# Redesigning an antibody Fv against a ComFB family protein, step by step

The target is a late competence development ComFB family protein from Tepidibacter; the sequence shown may be one domain of it.

Target sequence: MNELKNYMEDLVDIHLNKLLEEYKDVCKCNRCILDIKAMALNNLKPRYGVTQRGNLFIRIDESTNESNVKIISEIIKAIEKVSKNPHGGDE

Starting antibody Fv, heavy chain (H:) and light chain (L:), each numbered sequentially from its first residue: VH: EVQLQQSGVELVRAGSSVKMSCKASGYTITNYRINWVKQRPGQGLEWIGYNDPGTGKTAYNEKFKGKTTLTVDKSSSTAYMQLRSLTSEDSAVYFCARRAPGGSPRSFDYWGQGTTLTVSS VL: DIQMTQIPSSLSASLGDRVSISCRASQDISDLLNWYQQKPDGTIKLLIYFADKLISGVPSRFSGSGSGTDYSLTISNLEQEDIATYFCQQGLQYPITFGGGTKLEIK

The two are predicted to dock like this:
């Protein structure tokens, strides 16, 4: 079974999980986590690929450290913004 | 208010060890890493490492591994840095600094006043 | 390790002047840059984070700019209290590294 997947979501997940261990005072509720991911993803280029049986086929190779720098930066900026207005602003 | 109060001037002999302190107040110490920074006379700032009081994790700049030990006493909210096998190269002002909260770009938002270490002979 | 290069190493200017301090990273740090002020008594405070965001209580005559590898700190309308050494610092990766500092004096 073939599925369309934005691989940038996986990259954001990987980097966000590492960063959240360092940023202990940041709210980690489901709403805040999704807000952080959404904000970061909206500022990053998507990386769509097609999967088959969970394996990614037809994927452009992620080969640049410059891409990782941008991903990390957008996540940290998103953490800052969400931390100032947590829980979607419904405090 | 957040304060980092460091121990006073240290005058010690080469070859010995010293342990200096950084007492934190005005915030929950287990939520923030405590970093240590060295400043030699006429030189810039060098990051030594951090201690994470909440997890007990410690990280060191490779340049300072083997020279330093970073610890924390949570009950007294006091971080410690021990320097061993002292030489004249260790004469410097040493700062503790708090890692800023809220998604900062690894900023240090509060600094101690510094501890001056002079290594003689 | 990311090297941070500050220019100039020292600077002499008059009250009311506008001065700029350059900070260059050895690689793209994507705005993960902080600026610190060290007063003559040795005390250090954070001025700017994310390259251009002022810490609350910092006078608006301080501003930061830049992107990628090249950043600057600008002080408009210099005042006597601005006599200090200024440091940039990258926040992208460990080990944390600082620029060599810029000593500002009022002539």
């Amino acid at each position: 079974m073939n599925e369309l997947k934005n691989y940038m979501e996986d990259l954001v997940d990987i980097h966000l999980n590492k960063l959240l261990e360092e940023y202990k005072d940041v709210c980690k509720c489901n709403r805040c986590i999704l807000d952080i991911k959404a904000m970061a993803l909206n500022n990053l280029k998507p990386r769509y690929g097609v999967t088959q049986r969970g394996n990614l086929f037809i994927r452009i190779d992620e080969s640049t450290n410059e891409s990782n720098v941008k991903i990390i930066s957008e996540i940290i900026k998103a953490i800052e913004k969400v931390s100032k207005n947590p829980h979607g602003g419904d405090e | 208010e957040v304060q980092l109060q460091q121990s006073g001037v240290e005058l010690v002999r080469a070859g010995s060890s010293v342990k200096m302190s950084c007492k934190a107040s005005g915030y929950t110490i287990t939520n923030y890493r405590i970093n240590w920074v060295k400043q030699r006379p006429g030189q810039g700032l060098e990051w030594i490492g951090y201690n994470d009081p909440g997890t007990g994790k410690t990280a060191y700049n490779e340049k300072f591994k083997g020279k330093t030990t970073l610890t924390v006493d949570k009950s007294s909210s006091t971080a410690y840095m021990q320097l061993r096998s002292l030489t004249s190269e260790d004469s410097a002002v040493y700062f503790c600094a708090r890692r800023a909260p809220g998604g900062s770009p690894r900023s240090f938002d509060y600094w101690g006043q510094g501890t001056t270490l002079t290594v003689s002979s | 390790d990311i090297q941070m290069t500050q220019i100039p190493s020292s600077l002499s200017a008059s009250l009311g002047d506008r001065v700029s301090i350059s900070c260059r990273a050895s690689q793209d740090i994507s705005d993960l840059l902080n600026w610190y002020q060290q007063k003559p008594d040795g005390t250090i405070k954070l001025l700017i984070y994310f390259a251009d965001k002022l810490i609350s209580g910092v006078p608006s005559r301080f501003s930061g700019s830049g992107s990628g590898t090249d950043y600057s700190l600008t002080i408009s309308n210099l005042e006597q209290e601005d006599i200090a050494t200024y440091f940039c610092q990258q926040g992208l990766q460990y080990p944390i590294t600082f620029g060599g500092g810029t000593k500002l004096e009022i002539k």

Every structure and every outcome below is computed, not measured, so read each statement about binding as a prediction.

1. Step 1 makes the mutations H:G103R and L:Y94W in the starting design, which is the first parent sequence. Predicted binding is far weaker, and the parent stays. H:Gly103, in CDR-H3, lies lightly against target Tyr23, Val26, Ile76, Ile79 and Glu80. L:Tyr94, in CDR-L3, packs against target Glu22 and hydrogen-bonds to it. The model finds no reliable placement for the variant, so its new contacts cannot be read. A large, charged arginine may not fit where glycine sat, but the two mutations are not separated here.

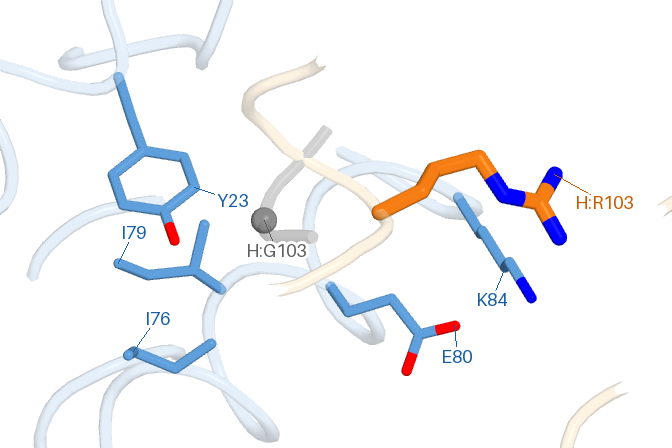
Close-up of H:G103R laid onto the earlier design's pose, with the old side chain gray, the new one orange, and target Tyr23, Ile76, Ile79, Glu80 and Lys84 blue. These views use one predicted model apiece and draw its polar contacts as dashes; only those that persist from model to model count as bonds in the text.

2. Step 2 combines H:G103N with H:P105Y. The modelled interface deteriorates severely, and neither mutation is kept. Both positions are in CDR-H3. In the parent sequence H:Gly103 makes the light contacts just described, while H:Pro105 brushes target Tyr23 and Ile76. Again no dependable pose emerges. Both replacements are bulkier than the originals, so crowding is a plausible cause, though the model does not show it directly.

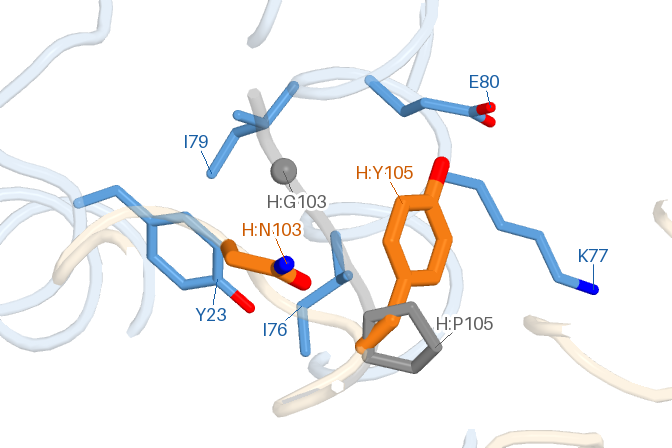
Close-up of H:G103N and H:P105Y laid onto the earlier design's pose, with target Tyr23, Ile76, Lys77, Ile79 and Glu80.

3. Step 3 brings four mutations: H:R33E, H:P105M, L:S30D and L:K53R. The variant is predicted to bind much more weakly, and the parent sequence is unchanged. H:Arg33, in CDR-H1, forms a salt bridge with target Glu22. L:Ser30, in CDR-L1, hydrogen-bonds to target Ser73, partly through its backbone. H:Pro105 and L:Lys53, the latter in CDR-L2, make only light contacts, L:Lys53 with target Glu80. The variant's placement is too uncertain to interpret. Glutamate at H:33 would probably repel Glu22, since both are negative, but the other three mutations could also contribute.

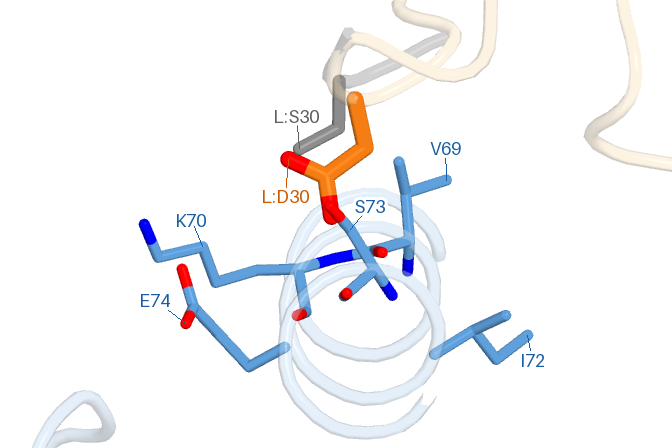
Close-up of L:S30D laid onto the earlier design's pose, with target Val69, Lys70, Ile72, Ser73 and Glu74.

4. In step 4 the mutations are H:R99M and H:G103W, both in CDR-H3. Predicted binding drops steeply, so both are discarded. H:Arg99 does a lot in the parent sequence: it packs on target Glu22 and Tyr23, forms a salt bridge with Glu22 and hydrogen-bonds to Tyr23. Methionine has no charge with which to replace that salt bridge, which may explain part of the loss. Tryptophan at H:103 is also far larger than glycine. With no trustworthy pose, the blame cannot be divided.

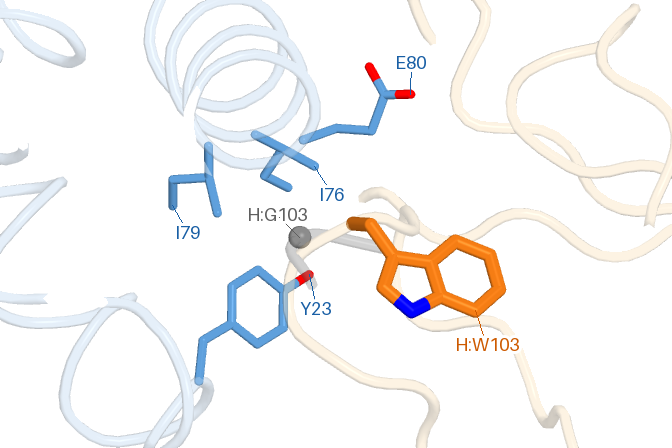
Close-up of H:G103W, with target Tyr23, Ile76, Ile79 and Glu80.

5. Step 5 pairs H:N31K with L:D31E. This time the modelled interface improves, and both mutations carry forward into a new parent sequence. H:31, in CDR-H1, lies lightly against target Lys24 and Asp25 both before and after the change. L:31, in CDR-L1, keeps its salt bridge with target Lys77, as expected when one acid replaces another. The listed contacts therefore do not explain the gain. A lysine near the negative Asp25 might help, but Lys24 is just as close.

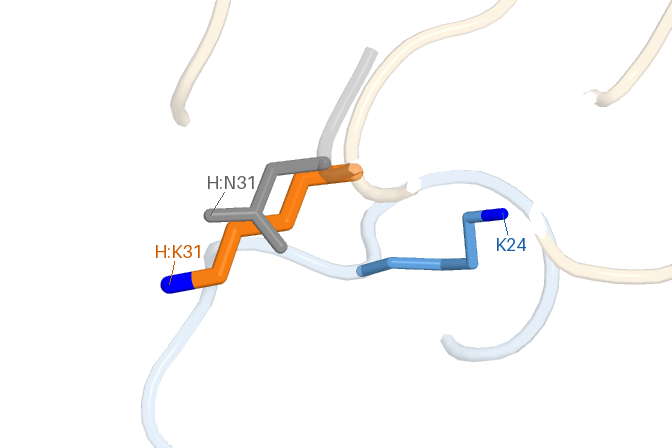
Close-up of H:N31K, with target Lys24.

6. Step 6 tests L:L32I and L:Y94R. Predicted binding is weaker than the parent's, and both mutations are dropped. L:Leu32, in CDR-L1, packs on target Ser73 and Ile76; isoleucine keeps the Ser73 contact but loses Ile76. In CDR-L3, L:Tyr94 gives up both its packing and its hydrogen bond with target Glu22, because the arginine finds no lasting partner. Opposite charge alone evidently does not secure a contact with Glu22 in this model. The two losses arrive together, so their shares are unknown.

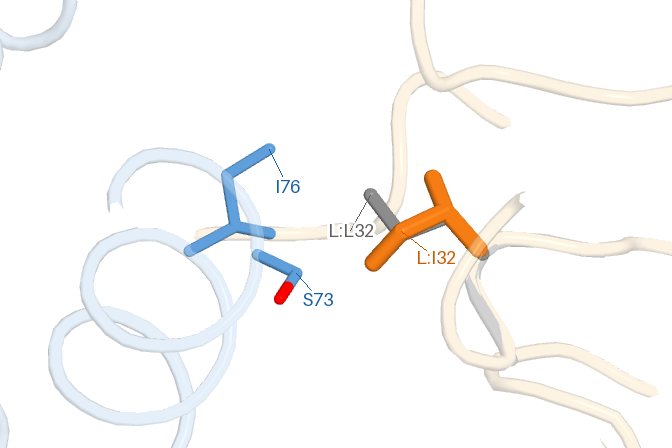
Close-up of L:L32I, with target Ser73 and Ile76.

7. Step 7 joins H:Y32F to H:G103R. The result is a far poorer predicted binder, and the parent sequence stands. H:Tyr32, in CDR-H1, packs on target Asp25, whereas the phenylalanine only grazes Lys24. H:Arg103 leaves Tyr23, Ile76 and Ile79 and lies loosely near target Glu80, Ser83 and Lys84. L:Lys53 now packs on Glu80, but L:Tyr49 loses its hydrogen bond to the same residue. Charged arginine is probably a poor stand-in for glycine beside the isoleucines, though H:Y32F may share the blame.

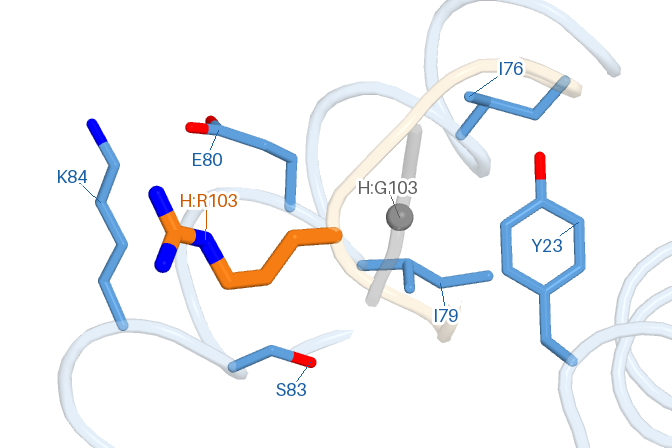
Close-up of H:G103R, with target Tyr23, Ile76, Ile79, Glu80, Ser83 and Lys84.

8. Step 8 applies H:Y32G, H:R99K, H:G103N and L:Y94I together. The modelled interface worsens greatly, and nothing is carried forward. H:Gly32 only skims target Lys24. H:Lys99 preserves the salt bridge with Glu22 but loses the rest of the arginine's contacts, including the hydrogen bond to Tyr23. H:Asn103 packs on Ser83, and L:Ile94 has no stable contact. There are gains: H:Lys31 forms a salt bridge with Asp25, and the backbone of H:Pro101 hydrogen-bonds to the backbones of Lys24 and Asp25. H:Gly102 loses its own backbone bond to Asp25. Isoleucine, being nonpolar, cannot replace tyrosine's hydrogen bond to Glu22, which is one likely cost among several.

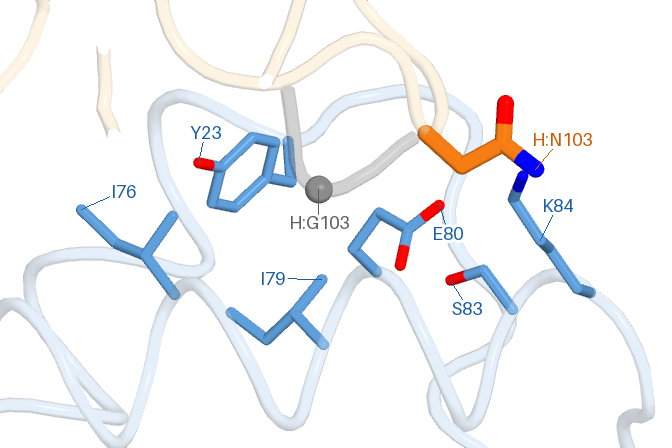
Close-up of H:G103N, with target Tyr23, Ile76, Ile79, Glu80, Ser83 and Lys84.

9. Step 9 introduces H:R106N, L:L32T, L:F50D and L:Y94R. Predicted binding falls far below the parent's, and all four are rejected. In the parent sequence, H:Arg106 in CDR-H3 packs on target Glu22 and forms a salt bridge with it. L:Leu32 covers Ser73 and Ile76, L:Phe50 in CDR-L2 packs on Ile76, Lys77 and Glu80, and L:Tyr94 holds Glu22. The variant has no credible pose. Polar threonine and aspartate would be expected to suit Ile76 less well than leucine and phenylalanine, but the four changes cannot be untangled.

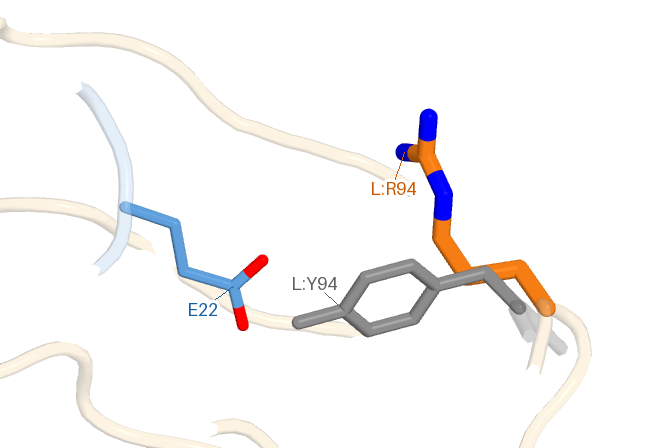
Close-up of L:Y94R laid onto the earlier design's pose, with target Glu22.

10. Step 10 consists of H:P105R and L:Y49N. It is predicted to bind much more weakly, and the parent sequence remains in place. H:Pro105 touches target Ile76 lightly. L:Tyr49, a framework residue, hydrogen-bonds to target Glu80. Once more the variant's position is unresolved, leaving no new contacts to compare. Arginine's charge is a doubtful match for the nonpolar Ile76, while asparagine may be too short to do tyrosine's job; the step cannot say which matters more.

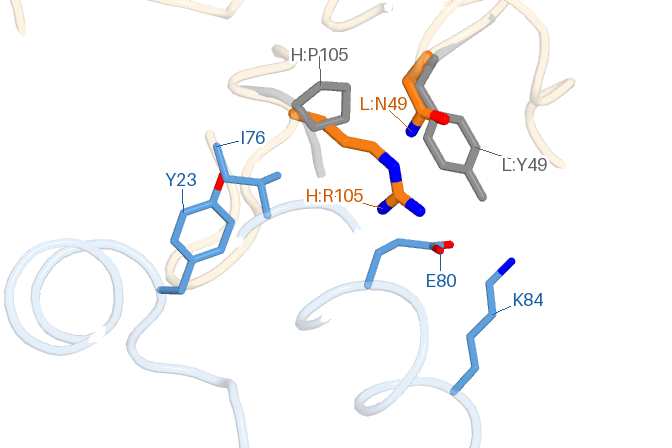
Close-up of H:P105R and L:Y49N laid onto the earlier design's pose, with target Tyr23, Ile76, Glu80 and Lys84.

11. Step 11 changes H:R99Y, H:G103N, H:R106K and L:Y94F at once. The variant is a weaker predicted binder, and the parent is retained. H:Tyr99 keeps only a hydrogen bond to target Glu22. H:Lys106 does preserve the salt bridge with Glu22 and adds packing on Ile76, which H:Pro105 now covers too. Against that, H:Asn103 and L:Phe94 have no steady contact, H:Arg33 loses its salt bridge with Glu22, and the backbone of H:Ser104 loses its hydrogen bond to Tyr23. Phenylalanine lacks tyrosine's hydroxyl, which plausibly explains the missing bond at L:94, but not the whole decline.

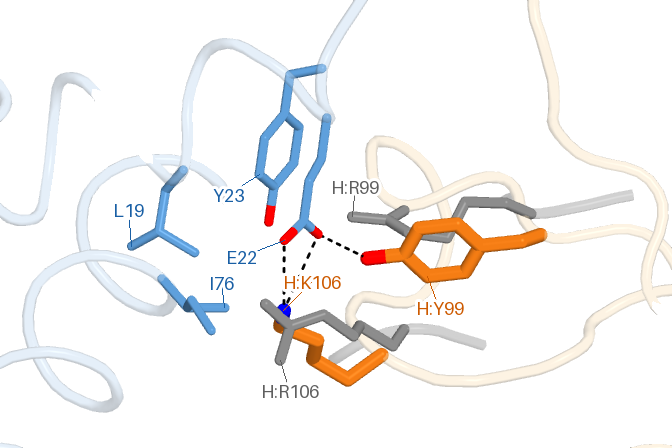
Close-up of H:R106K and H:R99Y, with target Leu19, Glu22, Tyr23 and Ile76.

12. Step 12 tries H:T30Y with L:L92F. Predicted binding is essentially level with the parent's, so the parent sequence is kept. In CDR-H1, the backbone of H:Thr30 hydrogen-bonds to target Lys24; the tyrosine has only a light contact there. In CDR-L3, L:Leu92 packs on Val69, and the phenylalanine covers both Val69 and Ile72. L:Asp28 also comes to pack on Val69. The larger nonpolar ring suits these two residues, and its benefit may offset the loss at Lys24.

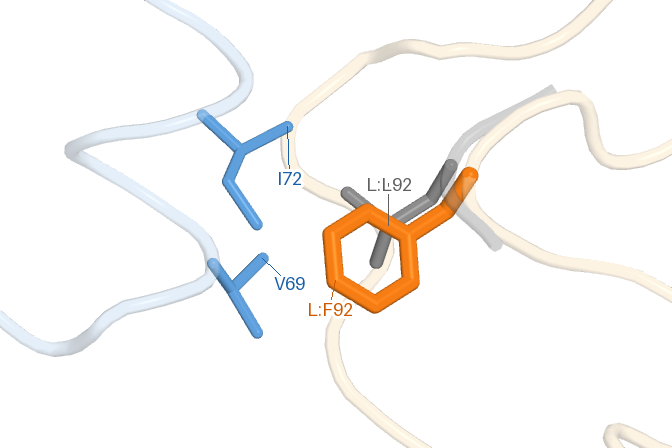
Close-up of L:L92F, with target Val69 and Ile72.

13. Step 13 makes H:Y32F and L:K53R. The pair is predicted to bind more tightly, and both mutations enter the new parent sequence. H:Phe32 packs on target Asp25 just as the tyrosine did, so the hydroxyl seems dispensable. L:53, in CDR-L2, goes from a light touch on target Glu80 to a salt bridge with it. That new pairing of opposite charges is a reasonable explanation for the gain, although the step does not isolate it from H:Y32F.

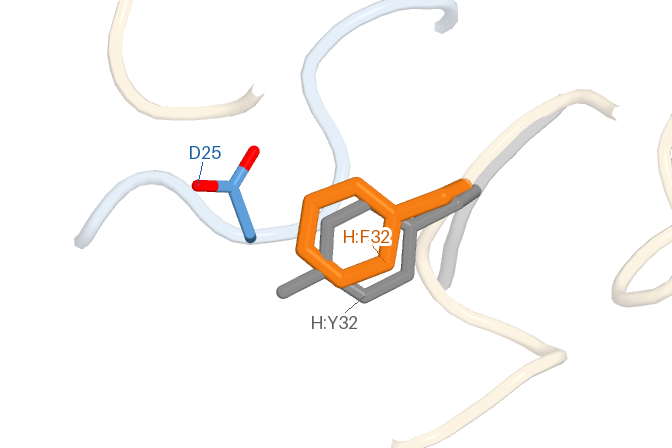
Close-up of H:Y32F, with target Asp25.

14. Step 14 sets H:K31H, H:F32K, H:G103L and L:S30N against this parent. The modelled interface deteriorates badly, and all four are abandoned. H:Lys31 packs on target Asp25, but histidine only grazes Lys24. H:Lys32 forms a salt bridge with Asp25, and L:Asn30 hydrogen-bonds to Ser73, Glu74 and Lys77, yet the backbone bonds of L:30 to Ser73 and H:Gly102 to Asp25 vanish. H:Leu103 packs on Glu80 and Ser83, where a nonpolar side chain is probably poorly matched. New polar contacts do not rescue this combination.

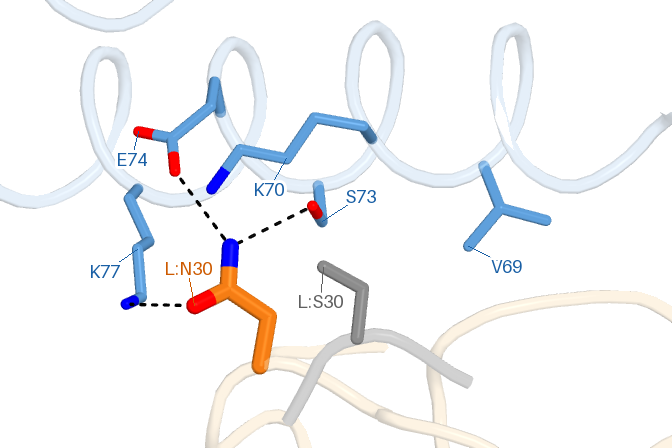
Close-up of L:S30N, with target Val69, Lys70, Ser73, Glu74 and Lys77.

15. Step 15 comprises H:R106L, H:S107T, L:E31D and L:Y94W. Predicted binding weakens, and the parent sequence holds. L:Asp31 retains the salt bridge with target Lys77, L:Trp94 retains both the packing and the hydrogen bond with Glu22, and H:107 has no steady contact either way. H:Leu106, however, scarcely meets Glu22. Having no charge, leucine cannot form the arginine's salt bridge, which is the clearest local loss. Elsewhere H:Asp52 gains packing on Lys24, while H:Lys31 and H:Phe32 lose theirs on Asp25, and H:Arg99 loses its packing on Glu22.

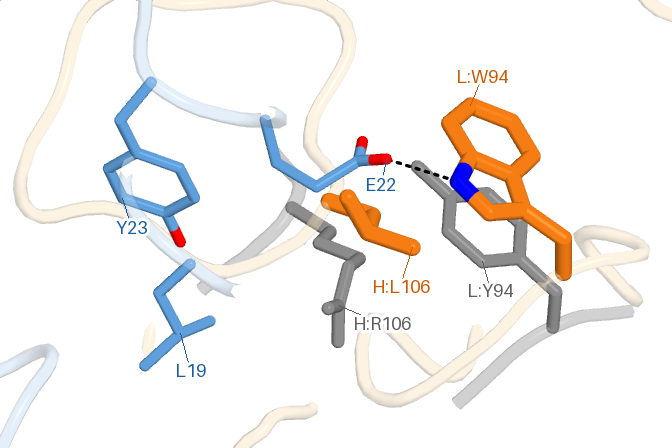
Close-up of H:R106L and L:Y94W, with target Leu19, Glu22 and Tyr23.

16. Step 16 contains H:R33Y and L:Y94W. The prediction is practically unchanged, so the parent is not replaced. H:Tyr33 still packs on target Glu22 but, being uncharged, gives up the arginine's salt bridge. L:Trp94 packs on Glu22 without the hydrogen bond. H:Lys31 gains packing on Lys24, and H:Arg99 shifts its salt bridge from Glu22 to Asp25, losing its packing on Glu22. Gains and losses may roughly cancel.

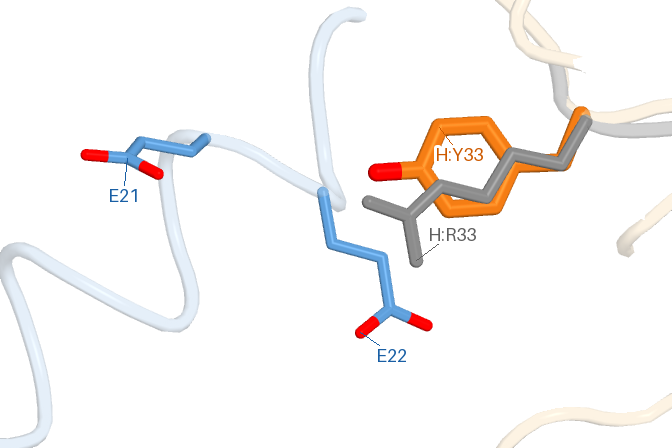
Close-up of H:R33Y, with target Glu21 and Glu22.

17. Step 17 uses H:R33Y, H:G54S, H:T55D and L:Y94W. The modelled interface improves on the parent's, and all four mutations are adopted. H:Tyr33 packs on target Glu22, and L:Trp94 both packs on it and hydrogen-bonds to it. In CDR-H2, H:Ser54 packs on Lys24, which glycine only brushed, while H:Asp55 has no steady contact. H:Lys31 packs on Lys24, and H:Arg99 adds a salt bridge with Asp25. Lost are the L:Ser30 side chain's hydrogen bond to Ser73, the L:Glu31 salt bridge with Lys77 and the L:Leu32 packing on Ile76. Step 16 had the same H:33 and L:94 changes without a gain, so the CDR-H2 pair probably matters; serine's added side chain offers one reason, but its share and that of H:Asp55 are unresolved.

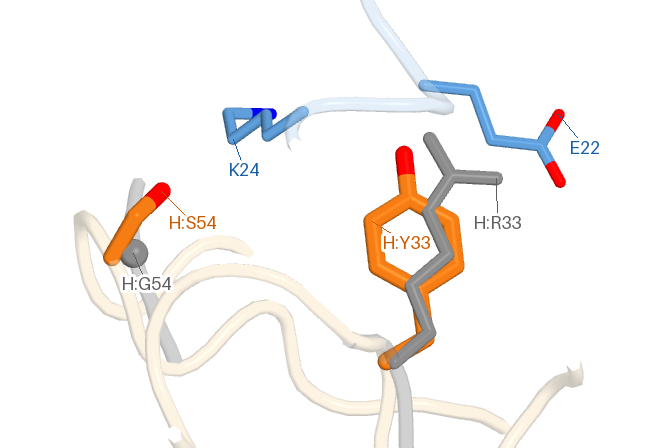
Close-up of H:R33Y and H:G54S, with target Glu22 and Lys24.

The step 17 design is the overall best, and its predicted binding is far stronger than the starting design's. It carries H:N31K, H:Y32F, H:R33Y, H:G54S, H:T55D, L:D31E, L:K53R and L:Y94W.

Final design, heavy and light chains: VH: EVQLQQSGVELVRAGSSVKMSCKASGYTITKFYINWVKQRPGQGLEWIGYNDPSDGKTAYNEKFKGKTTLTVDKSSSTAYMQLRSLTSEDSAVYFCARRAPGGSPRSFDYWGQGTTLTVSS VL: DIQMTQIPSSLSASLGDRVSISCRASQDISELLNWYQQKPDGTIKLLIYFADRLISGVPSRFSGSGSGTDYSLTISNLEQEDIATYFCQQGLQWPITFGGGTKLEIK

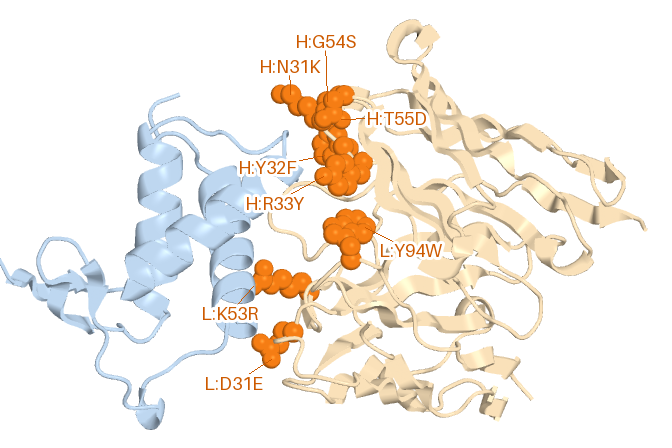
The whole final complex, target pale blue and binder pale orange, with the side chains that differ from the start shown as orange spheres.

## What this target wants from a binder

The predictions favor positive charge facing target Glu22 and Asp25. H:Arg99 and H:Arg106 carry much of this, and every replacement tried at either position came in a combination that lost ground, even when lysine kept a salt bridge. H:33 is more forgiving: tyrosine works there, while glutamate appeared only in a failed combination. At L:94, tyrosine or tryptophan suits Glu22; arginine, isoleucine and phenylalanine found no steady contact whenever a pose could be read.

Around Lys24 and Asp25, the favored set is lysine at H:31, phenylalanine at H:32, the original aspartate at H:52, which forms a salt bridge with Lys24, and serine at H:54. On the light chain, nonpolar side chains at L:32, L:50 and L:92 suit the surface around Val69, Ile72, Ser73 and Ile76, with leucine the safer choice at L:32. Tyrosine at L:49 and arginine at L:53 serve Glu80.

The firmest caution concerns H:Gly103. Arginine, asparagine, tryptophan and leucine all appeared there only in designs predicted to be weaker, usually much weaker. H:Pro105 shows a similar pattern with tyrosine, methionine and arginine. Since neither position was ever changed alone, the advice is to leave both as they are, not to treat the cause as settled.